User: The target is a DUF3368 domain-containing protein from Bacteroidota.

Target sequence: MPEELVISDASPLIALVDIGRVDLLRKMYQRVLITDVVRGEIHSELPEWIEVSTDYEVQQYQLLCLELDAGEASAIALALKQTASRIILDERKGRIVAKRLNLKVTGTVGLIVKAKEAGLITSGKVVLDLLAEHGFWLSEKLKRQILARMGESENE

Starting minibinder sequence: SAEGERQAAIRRQKPVVQRARRKHMAQSKIVKAKGKGASKAENDRDEELALAHLVAMVKLAMLQ

Predicted structure:
């Protein structure tokens, strides 16, 4: 069965929209949530199945804003209200805080790897190249490591 | 009234948030003062301490 619920920060969701693969979230998770704050940071249309929620504790959100961007802070605060929730975060400070708060954390690249392992992506190289075209840069060394994890090799 | 109850709840939470804000501002001033002469290792340690403190404050707020 797909995992129950994921909460996304703005940057990972924008990346998936930009490459035309927001469908991966639909296929991997039963529910996909963003906060009102994250929704406000995204200026494009989103599929109707992405739910917007304000069910987070304001005090926790305000504390998190001392170190984190508002989108990240709201997403983490929302995740703290959910049982066994997963959060998609790419920024280093947000990931550290979320992990220390015992949340399951996945980055955009980690999501792509999981999608490939689930058979939802034909070529990981194509997806990573699309990400790079839209500003999600990876070093060649890291790209090779990720491709190898997906059972792919760059052509020489 | 409903507004009075909301204001009372805000006042009850305010000391924790105010202490956290004061500590964060003090930490930020230390980092800014260090920024021109501090090593990368010192800045990383200061950041780690700030994040550890933040996590502790959030965990305390969750117990409320």
């Amino acid at each position: 069965m797909p995992e129950e619920l994921v909460i996304s920060d703005a940057s990972p969701l924008i990346a998936l929209v930009d490459i035309g693969r927001v469908d991966l979230l639909r296929k991997m998770y039963q529910r996909v949530l963003i906060t009102d704050v994250v929704r406000g940071e995204i200026h494009s249309e989103l599929p109707e199945w992405i739910e917007v929620s304000t069910d987070y504790e304001v005090q926790q959100y305000q504390l998190l804003c001392l170190e984190l961007d508002a989108g990240e802070a709201s997403a983490i605060a929302l995740a703290l209200k959910q049982t066994a929730s997963r959060i998609i975060l790419d920024e280093r400070k947000g990931r550290i805080v979320a992990k220390r708060l015992n949340l399951k954390v996945t980055g955009t690249v980690g999501l792509i790897v999981k999608a490939k392992e689930a058979g939802l992506i034909t070529s990981g190289k194509v997806v990573l190249d699309l990400l790079a075209e839209h500003g999600f840069w990876l070093s060649e060394k890291l790209k090779r490591q990720i491709l190898a994890r997906m059972g792919e090799s760059e052509n020489e | 009234s409903a507004e009075g109850e909301r204001q009372a709840a805000i006042r009850r939470q305010k000391p924790v948030v105010q202490r956290a804000r004061r500590k964060h501002m003090a930490q930020s001033k230390i980092v800014k003062a260090k920024g021109k002469g501090a090593s990368k290792a010192e800045n990383d340690r200061d950041e780690e301490l700030a994040l550890a403190h933040l996590v502790a404050m959030v965990k305390l707020a969750m117990l409320q």

Reply: Every structure and outcome here is computed, and none rests on a binding measurement.

User: The first mutant changes the binder's E to R at position 5, S to R at position 28 and A to T at position 52. E5 and S28 have no lasting hold on the target, and A52 grazes its R100. What happens?

Reply: It comes out ahead in the prediction and becomes the baseline. R5 stays free, and T52 still grazes R100. R28, on helix 1, forms a salt bridge with the target's E67, though near the positive K93. That bridge may help, but the three edits share the credit.

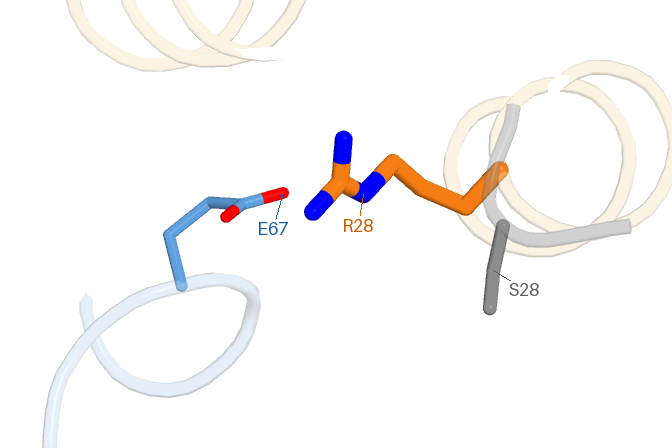
S to R at position 28 beside the target's E67, with the old side chain gray, the new one orange and target residues blue. The close-ups each come from a single predicted structure, whose polar contacts are dashed; the text follows the consensus of the predictions, so the two can differ.

User: What about Q to E at position 18, a helix 1 residue that doesn't engage the target?

Reply: The prediction is essentially unchanged, so the baseline stays. E18 finds no partner either, which probably explains why its charge matters little.

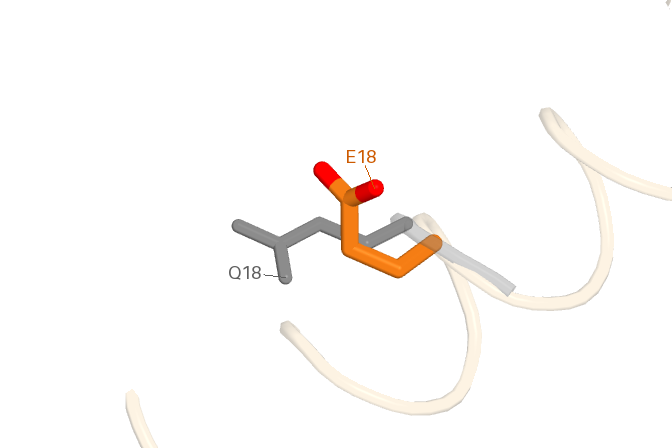
Q to E at position 18, with no target residue near enough to draw.

User: And R to Y at position 21, where the arginine just brushes the target's L66?

Reply: This mutant comes out ahead and is the new baseline. Y21 rests against L66, and the pose shifts, bringing the binder's R6 onto the target's Q62 and L66, and its A9 onto Q59. An aromatic ring plausibly covers leucine better than a charged side chain does.

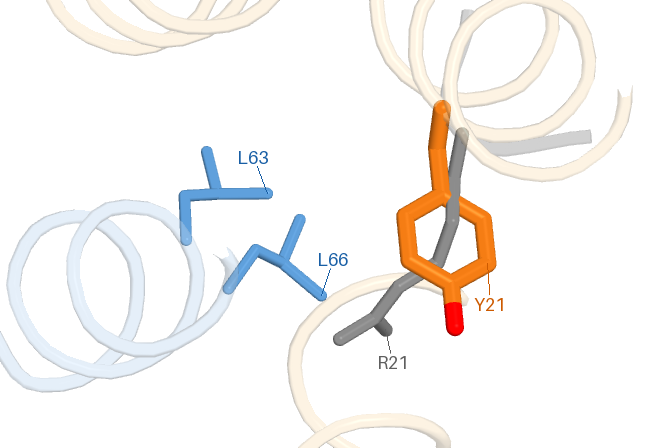
R to Y at position 21 near the target's L63 and L66, with the old binder overlaid on the new pose.

User: Suppose we combine I to M at position 10, Y to R at position 21 and E to K at position 47. On the target, I10 meets L63 and Y21 meets L66, while E47 pairs with R92 and lies along K93.

Reply: That falls far behind in the prediction and is dropped. M10 moves to the target's V58 and R21 to L63, while K47 disengages. The binder's R6 and A9 lose their contacts, though its R28 pairs with E67. Lysine probably suits the positive R92 and K93 poorly, but the mutant also gives up the helpful tyrosine.

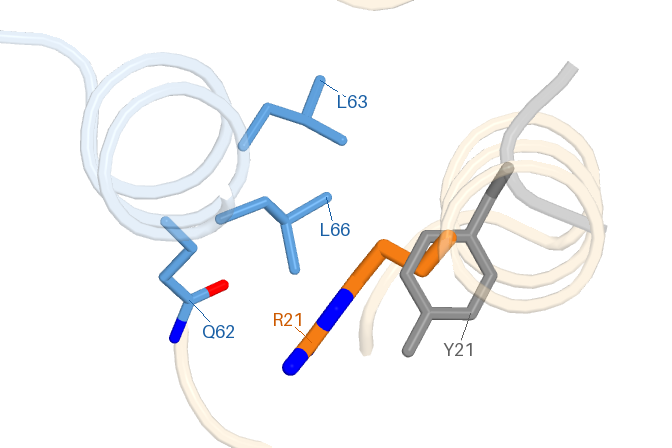
Y to R at position 21, with the target's Q62, L63 and L66.

User: How does H to R at position 24 fare? The histidine nestles against the target's L66 and E67 and hydrogen bonds to E67.

Reply: It comes out behind, so H24 stays. Arginine makes a salt bridge with E67 but loses the close packing. The ring's fit seems to be worth more than a charge pair.

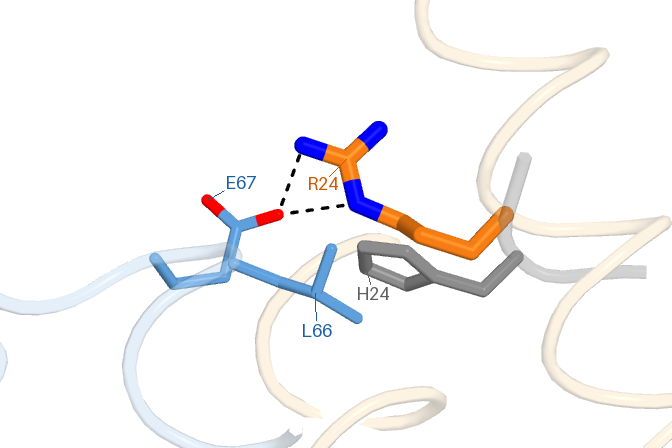
H to R at position 24, with the target's L66 and E67.

User: Next is M to A at position 57, in helix 2, where methionine covers the target's L63 and L66.

Reply: The prediction puts it behind the baseline. A57 reaches only L63, and the binder's L54 slips off the target's V97. New polar links, from the binder's R6 to Q62 and its R28 to E67, evidently don't make up for the lost hydrophobic cover.

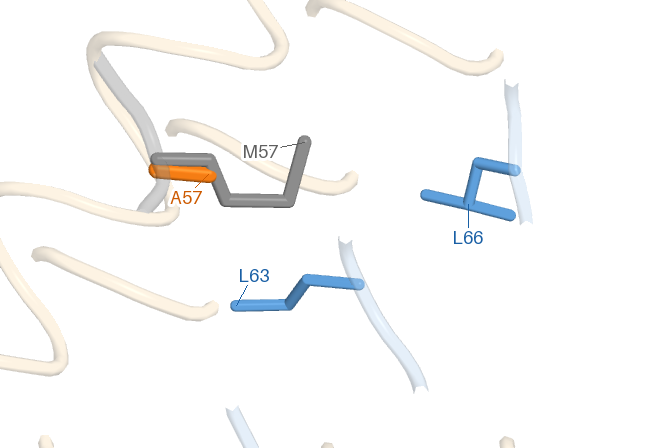
M to A at position 57, with the target's L63 and L66.

User: What of R to A at position 28? In the current baseline, that arginine only skims the target's L66.

Reply: The two come out about level, and R28 is kept. Alanine loses even that light touch. The arginine's earlier bridge to E67 is absent from this baseline, so there is probably little to lose.

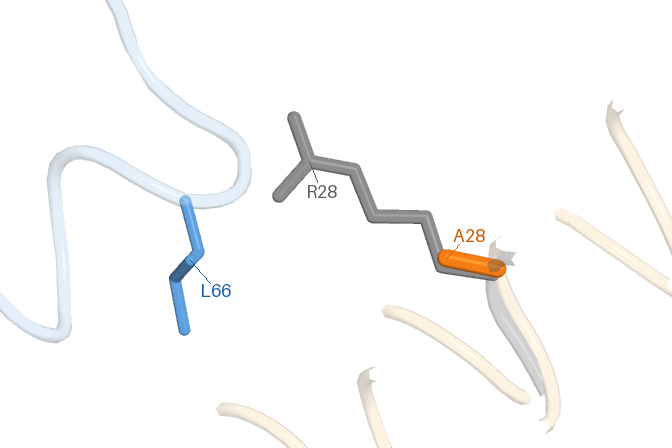
R to A at position 28, near the target's L66.

User: And V to A at position 55? The valine sits among the target's V97, R100 and L101.

Reply: This one comes out behind and is set aside. A55 keeps R100 and L101 but misses V97. The binder's R6, A9 and I10 lose contacts, while its D44 gains R92 and its R28 gains E67. Alanine is likely too small to fill this hydrophobic spot.

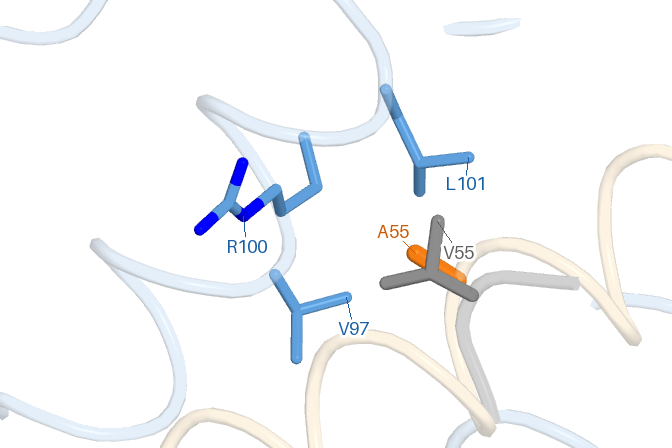
V to A at position 55, with the target's V97, R100 and L101.

User: What does E to A at position 48 do, given the glutamate's salt bridge with the target's R100?

Reply: It makes no real difference to the prediction, and the baseline stands. A48 hardly reaches R100, but the binder's T52 now hydrogen bonds to that arginine, perhaps replacing the bridge.

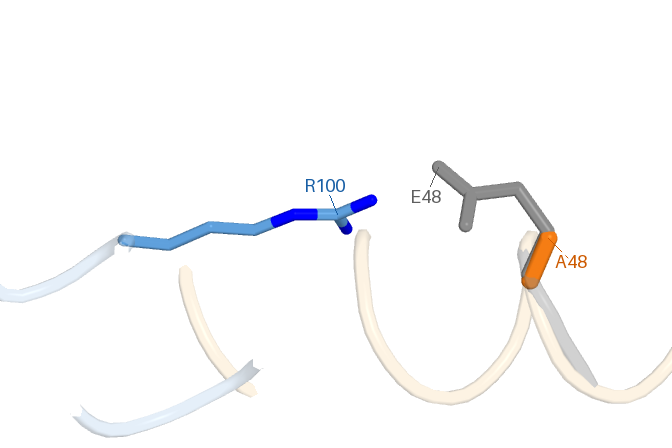
E to A at position 48, with the target's R100.

User: Take H to T at position 24, again starting from the histidine that lies against the target's L66 and E67.

Reply: Threonine comes out behind and isn't adopted. It holds neither residue. Helix 1 trades contacts, with its Q13 and V17 meeting the target's L63 while its R6, A9 and I10 let go. Both replacements lose the histidine's packing, which suggests that its shape matters.

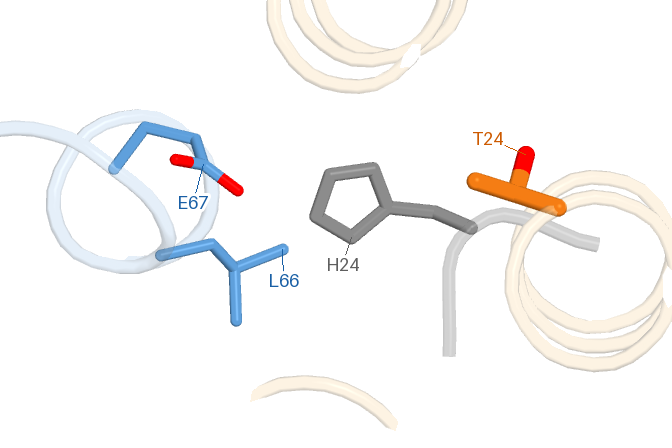
H to T at position 24, with the target's L66 and E67.

User: Now I to M at position 10, M to L at position 25 and L to T at position 51. On the target, I10 touches L63, M25 grazes L66, and L51 lies against E67, K93 and I96.

Reply: The prediction is about even, leaving the baseline in place. M10 and L25 keep their predecessors' contacts, while T51 only brushes K93, I96, V97 and R100. The binder's E47 leaves R92 and K93 and nears the negative E67, which its R28 now pairs with. The contacts don't explain why these losses cost so little.

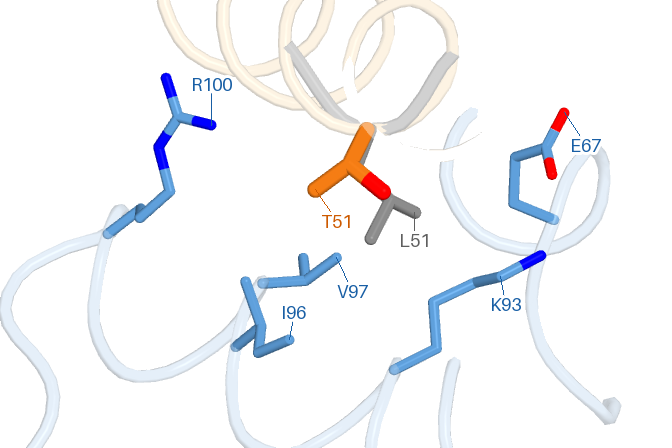
L to T at position 51, with the target's E67, K93, I96, V97 and R100.

User: How about V to I at position 55, the valine against the target's V97, R100 and L101?

Reply: It comes out level, and valine remains. Isoleucine holds V97 and R100 but not L101. Given the alanine result, a branched hydrophobic side chain reaching V97 may be what counts.

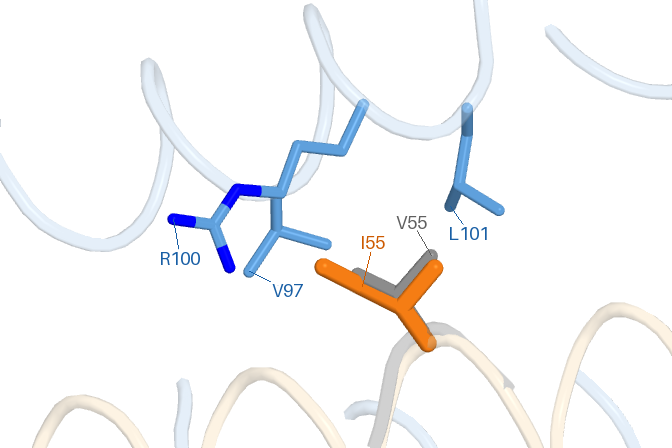
V to I at position 55, with the target's V97, R100 and L101.

User: And T to A at position 52, where threonine lightly touches the target's R100?

Reply: The prediction hardly moves, so T52 stays. Alanine makes the same light contact, suggesting that threonine adds little here.

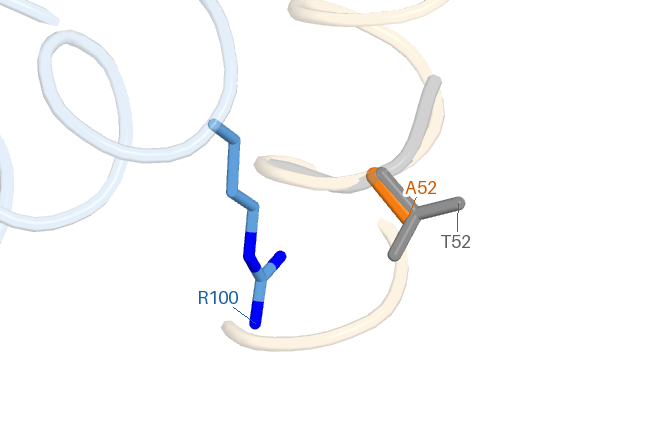
T to A at position 52, with the target's R100.

User: What about L to F at position 51, the leucine lying against the target's E67, K93 and I96?

Reply: It comes out neither ahead nor behind, and the baseline holds. The ring keeps K93 and I96 and swaps E67 for V97, while the binder's V55 loses V97 and its E47 stops leaning on K93. The extra bulk seems merely to redistribute the packing.

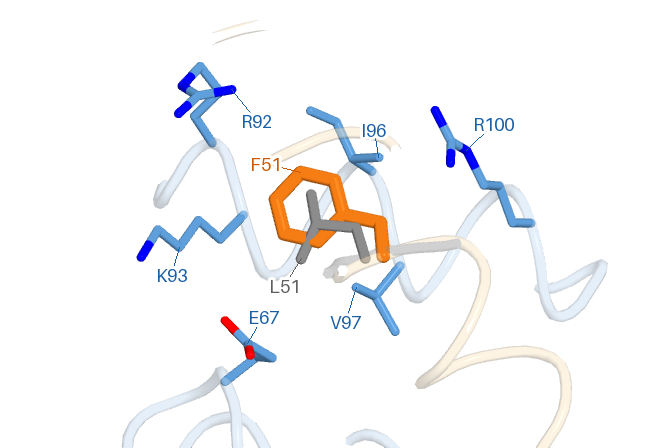
L to F at position 51, with target residues including K93, I96 and V97.

User: Consider R to E at position 6, T to V at position 52 and M to N at position 62. R6 rests on the target's Q62 and L66, T52 grazes R100, and M62 covers L80.

Reply: Together they come out behind and are discarded. E6 keeps only L66, V52 settles against R100, and N62 leaves L80 to hydrogen bond with Q60. The binder's A9, I10 and Q13 lose contacts, while its R28, L51 and L54 gain some. Uncovering the hydrophobic L80 may hurt, but no edit is tested alone.

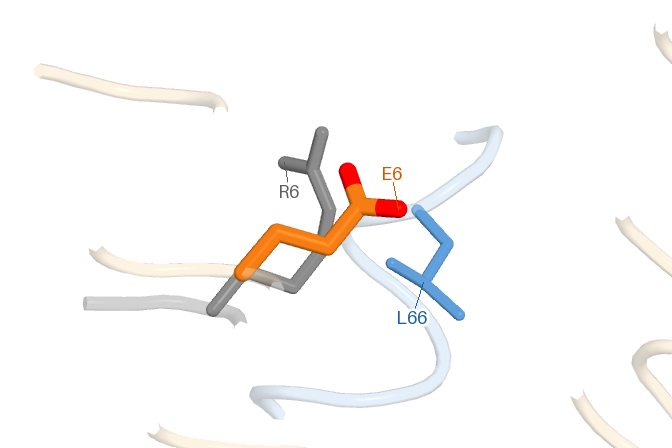
R to E at position 6 near the target's L66, with the old binder overlaid on the new pose.

User: What happens with H to Y at position 53, a helix 2 residue with no regular partner on the target?

Reply: It comes out far ahead in the prediction and becomes the baseline. Y53 doesn't engage the target either. The binder's V58 gains the target's L63, while its R6 and A9 lose their contacts. Tyrosine might steady the binder's own fold, but the contacts don't explain a gain this large.

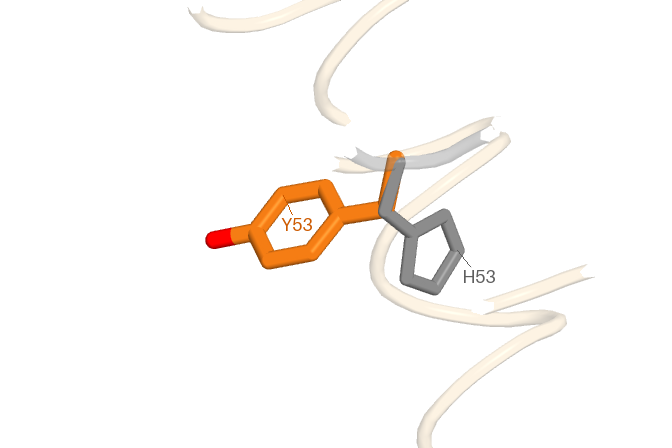
H to Y at position 53, with no target residue within drawing range.

User: Try E to M at position 47, V to P at position 55 and A to I at position 61. On the target, E47 holds R92 and K93, V55 meets V97, R100 and L101, and A61 skims Q59, Q60 and L63.

Reply: The mutant lands far behind and is dropped. M47 disengages and P55 only grazes R100. The binder's E48 loses its bridge to R100 and its L51 leaves E67, which its R28 picks up. I61 nestles among the target's Q60, L63, L64 and L101, with a backbone hydrogen bond to Q60. Proline probably disrupts helix 2, though the combination hides each edit's effect.

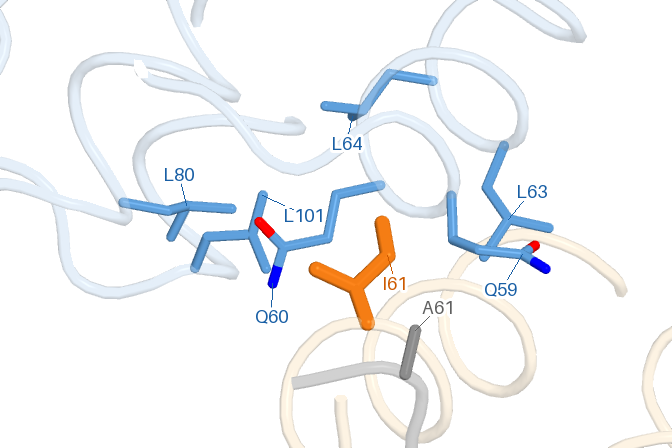
A to I at position 61, with target residues including Q60, L63, L64 and L101.

User: And E to V at position 47, E to K at position 48 and L to G at position 54? The glutamates pair with the target's R92 and R100, and L54 sits among L63, L64, E67 and V97.

Reply: This comes out far behind, so the baseline stays. The predicted pose is too uncertain to read new contacts from. Likely causes include losing both acids, putting lysine near R100, and replacing a central leucine with glycine, which also destabilizes helices.

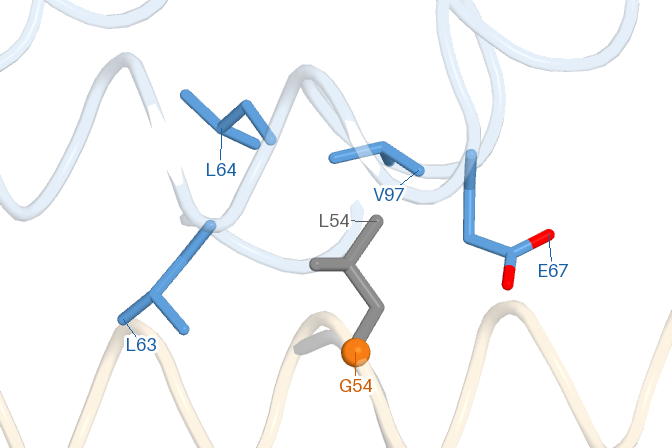
L to G at position 54, with the target's L63, L64, E67 and V97.

User: Which design is best overall?

Reply: The baseline carrying R5, Y21, R28, T52 and Y53 comes out far ahead of the start, with a confidently predicted interface.

Final sequence: SAEGRRQAAIRRQKPVVQRAYRKHMAQRKIVKAKGKGASKAENDRDEELALTYLVAMVKLAMLQ

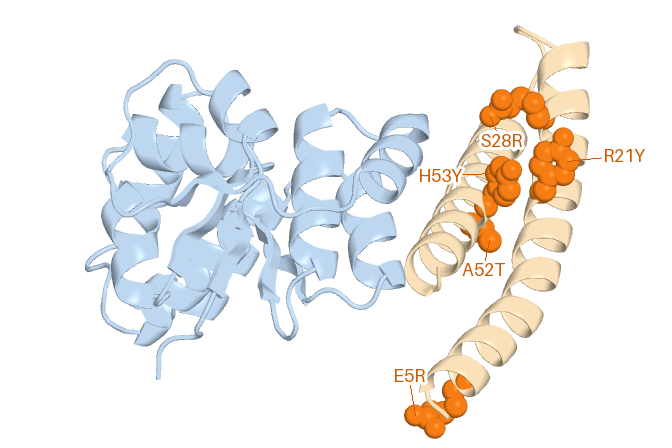
The final complex, with the target pale blue, the binder pale orange and side chains that differ from the start as orange spheres.

User: What does this target want from a binder?

Reply: The predictions favor an intact helix laying hydrophobic side chains across the target's L63, L64, I96, V97 and L101. The binder's L51, L54, V55, M57 and V58 do this, with K59 against L101 and M62 on L80. Position 55 takes valine or isoleucine, position 57 prefers methionine to alanine, and position 51 tolerates other sizes.

The binder's acidic E47 and E48 complement the target's R92 and R100. E48 can be spared. Every mutant that replaces E47 falls far behind, but each carries other edits, and one mutant loses its bridge without an overall cost.

On helix 1, the predictions favor tyrosine at 21 and histidine at 24, near the target's L66 and E67, although neither is among the final model's main contacts. They strongly favor tyrosine at 53, which makes no direct contact.

They argue against shrinking positions 55 and 57 or trading the histidine's fit for a salt bridge. Less certainly, since the evidence comes from combined edits, they suggest avoiding lysine opposite the target's arginines, a polar residue at position 62, and proline or glycine within the binding helix.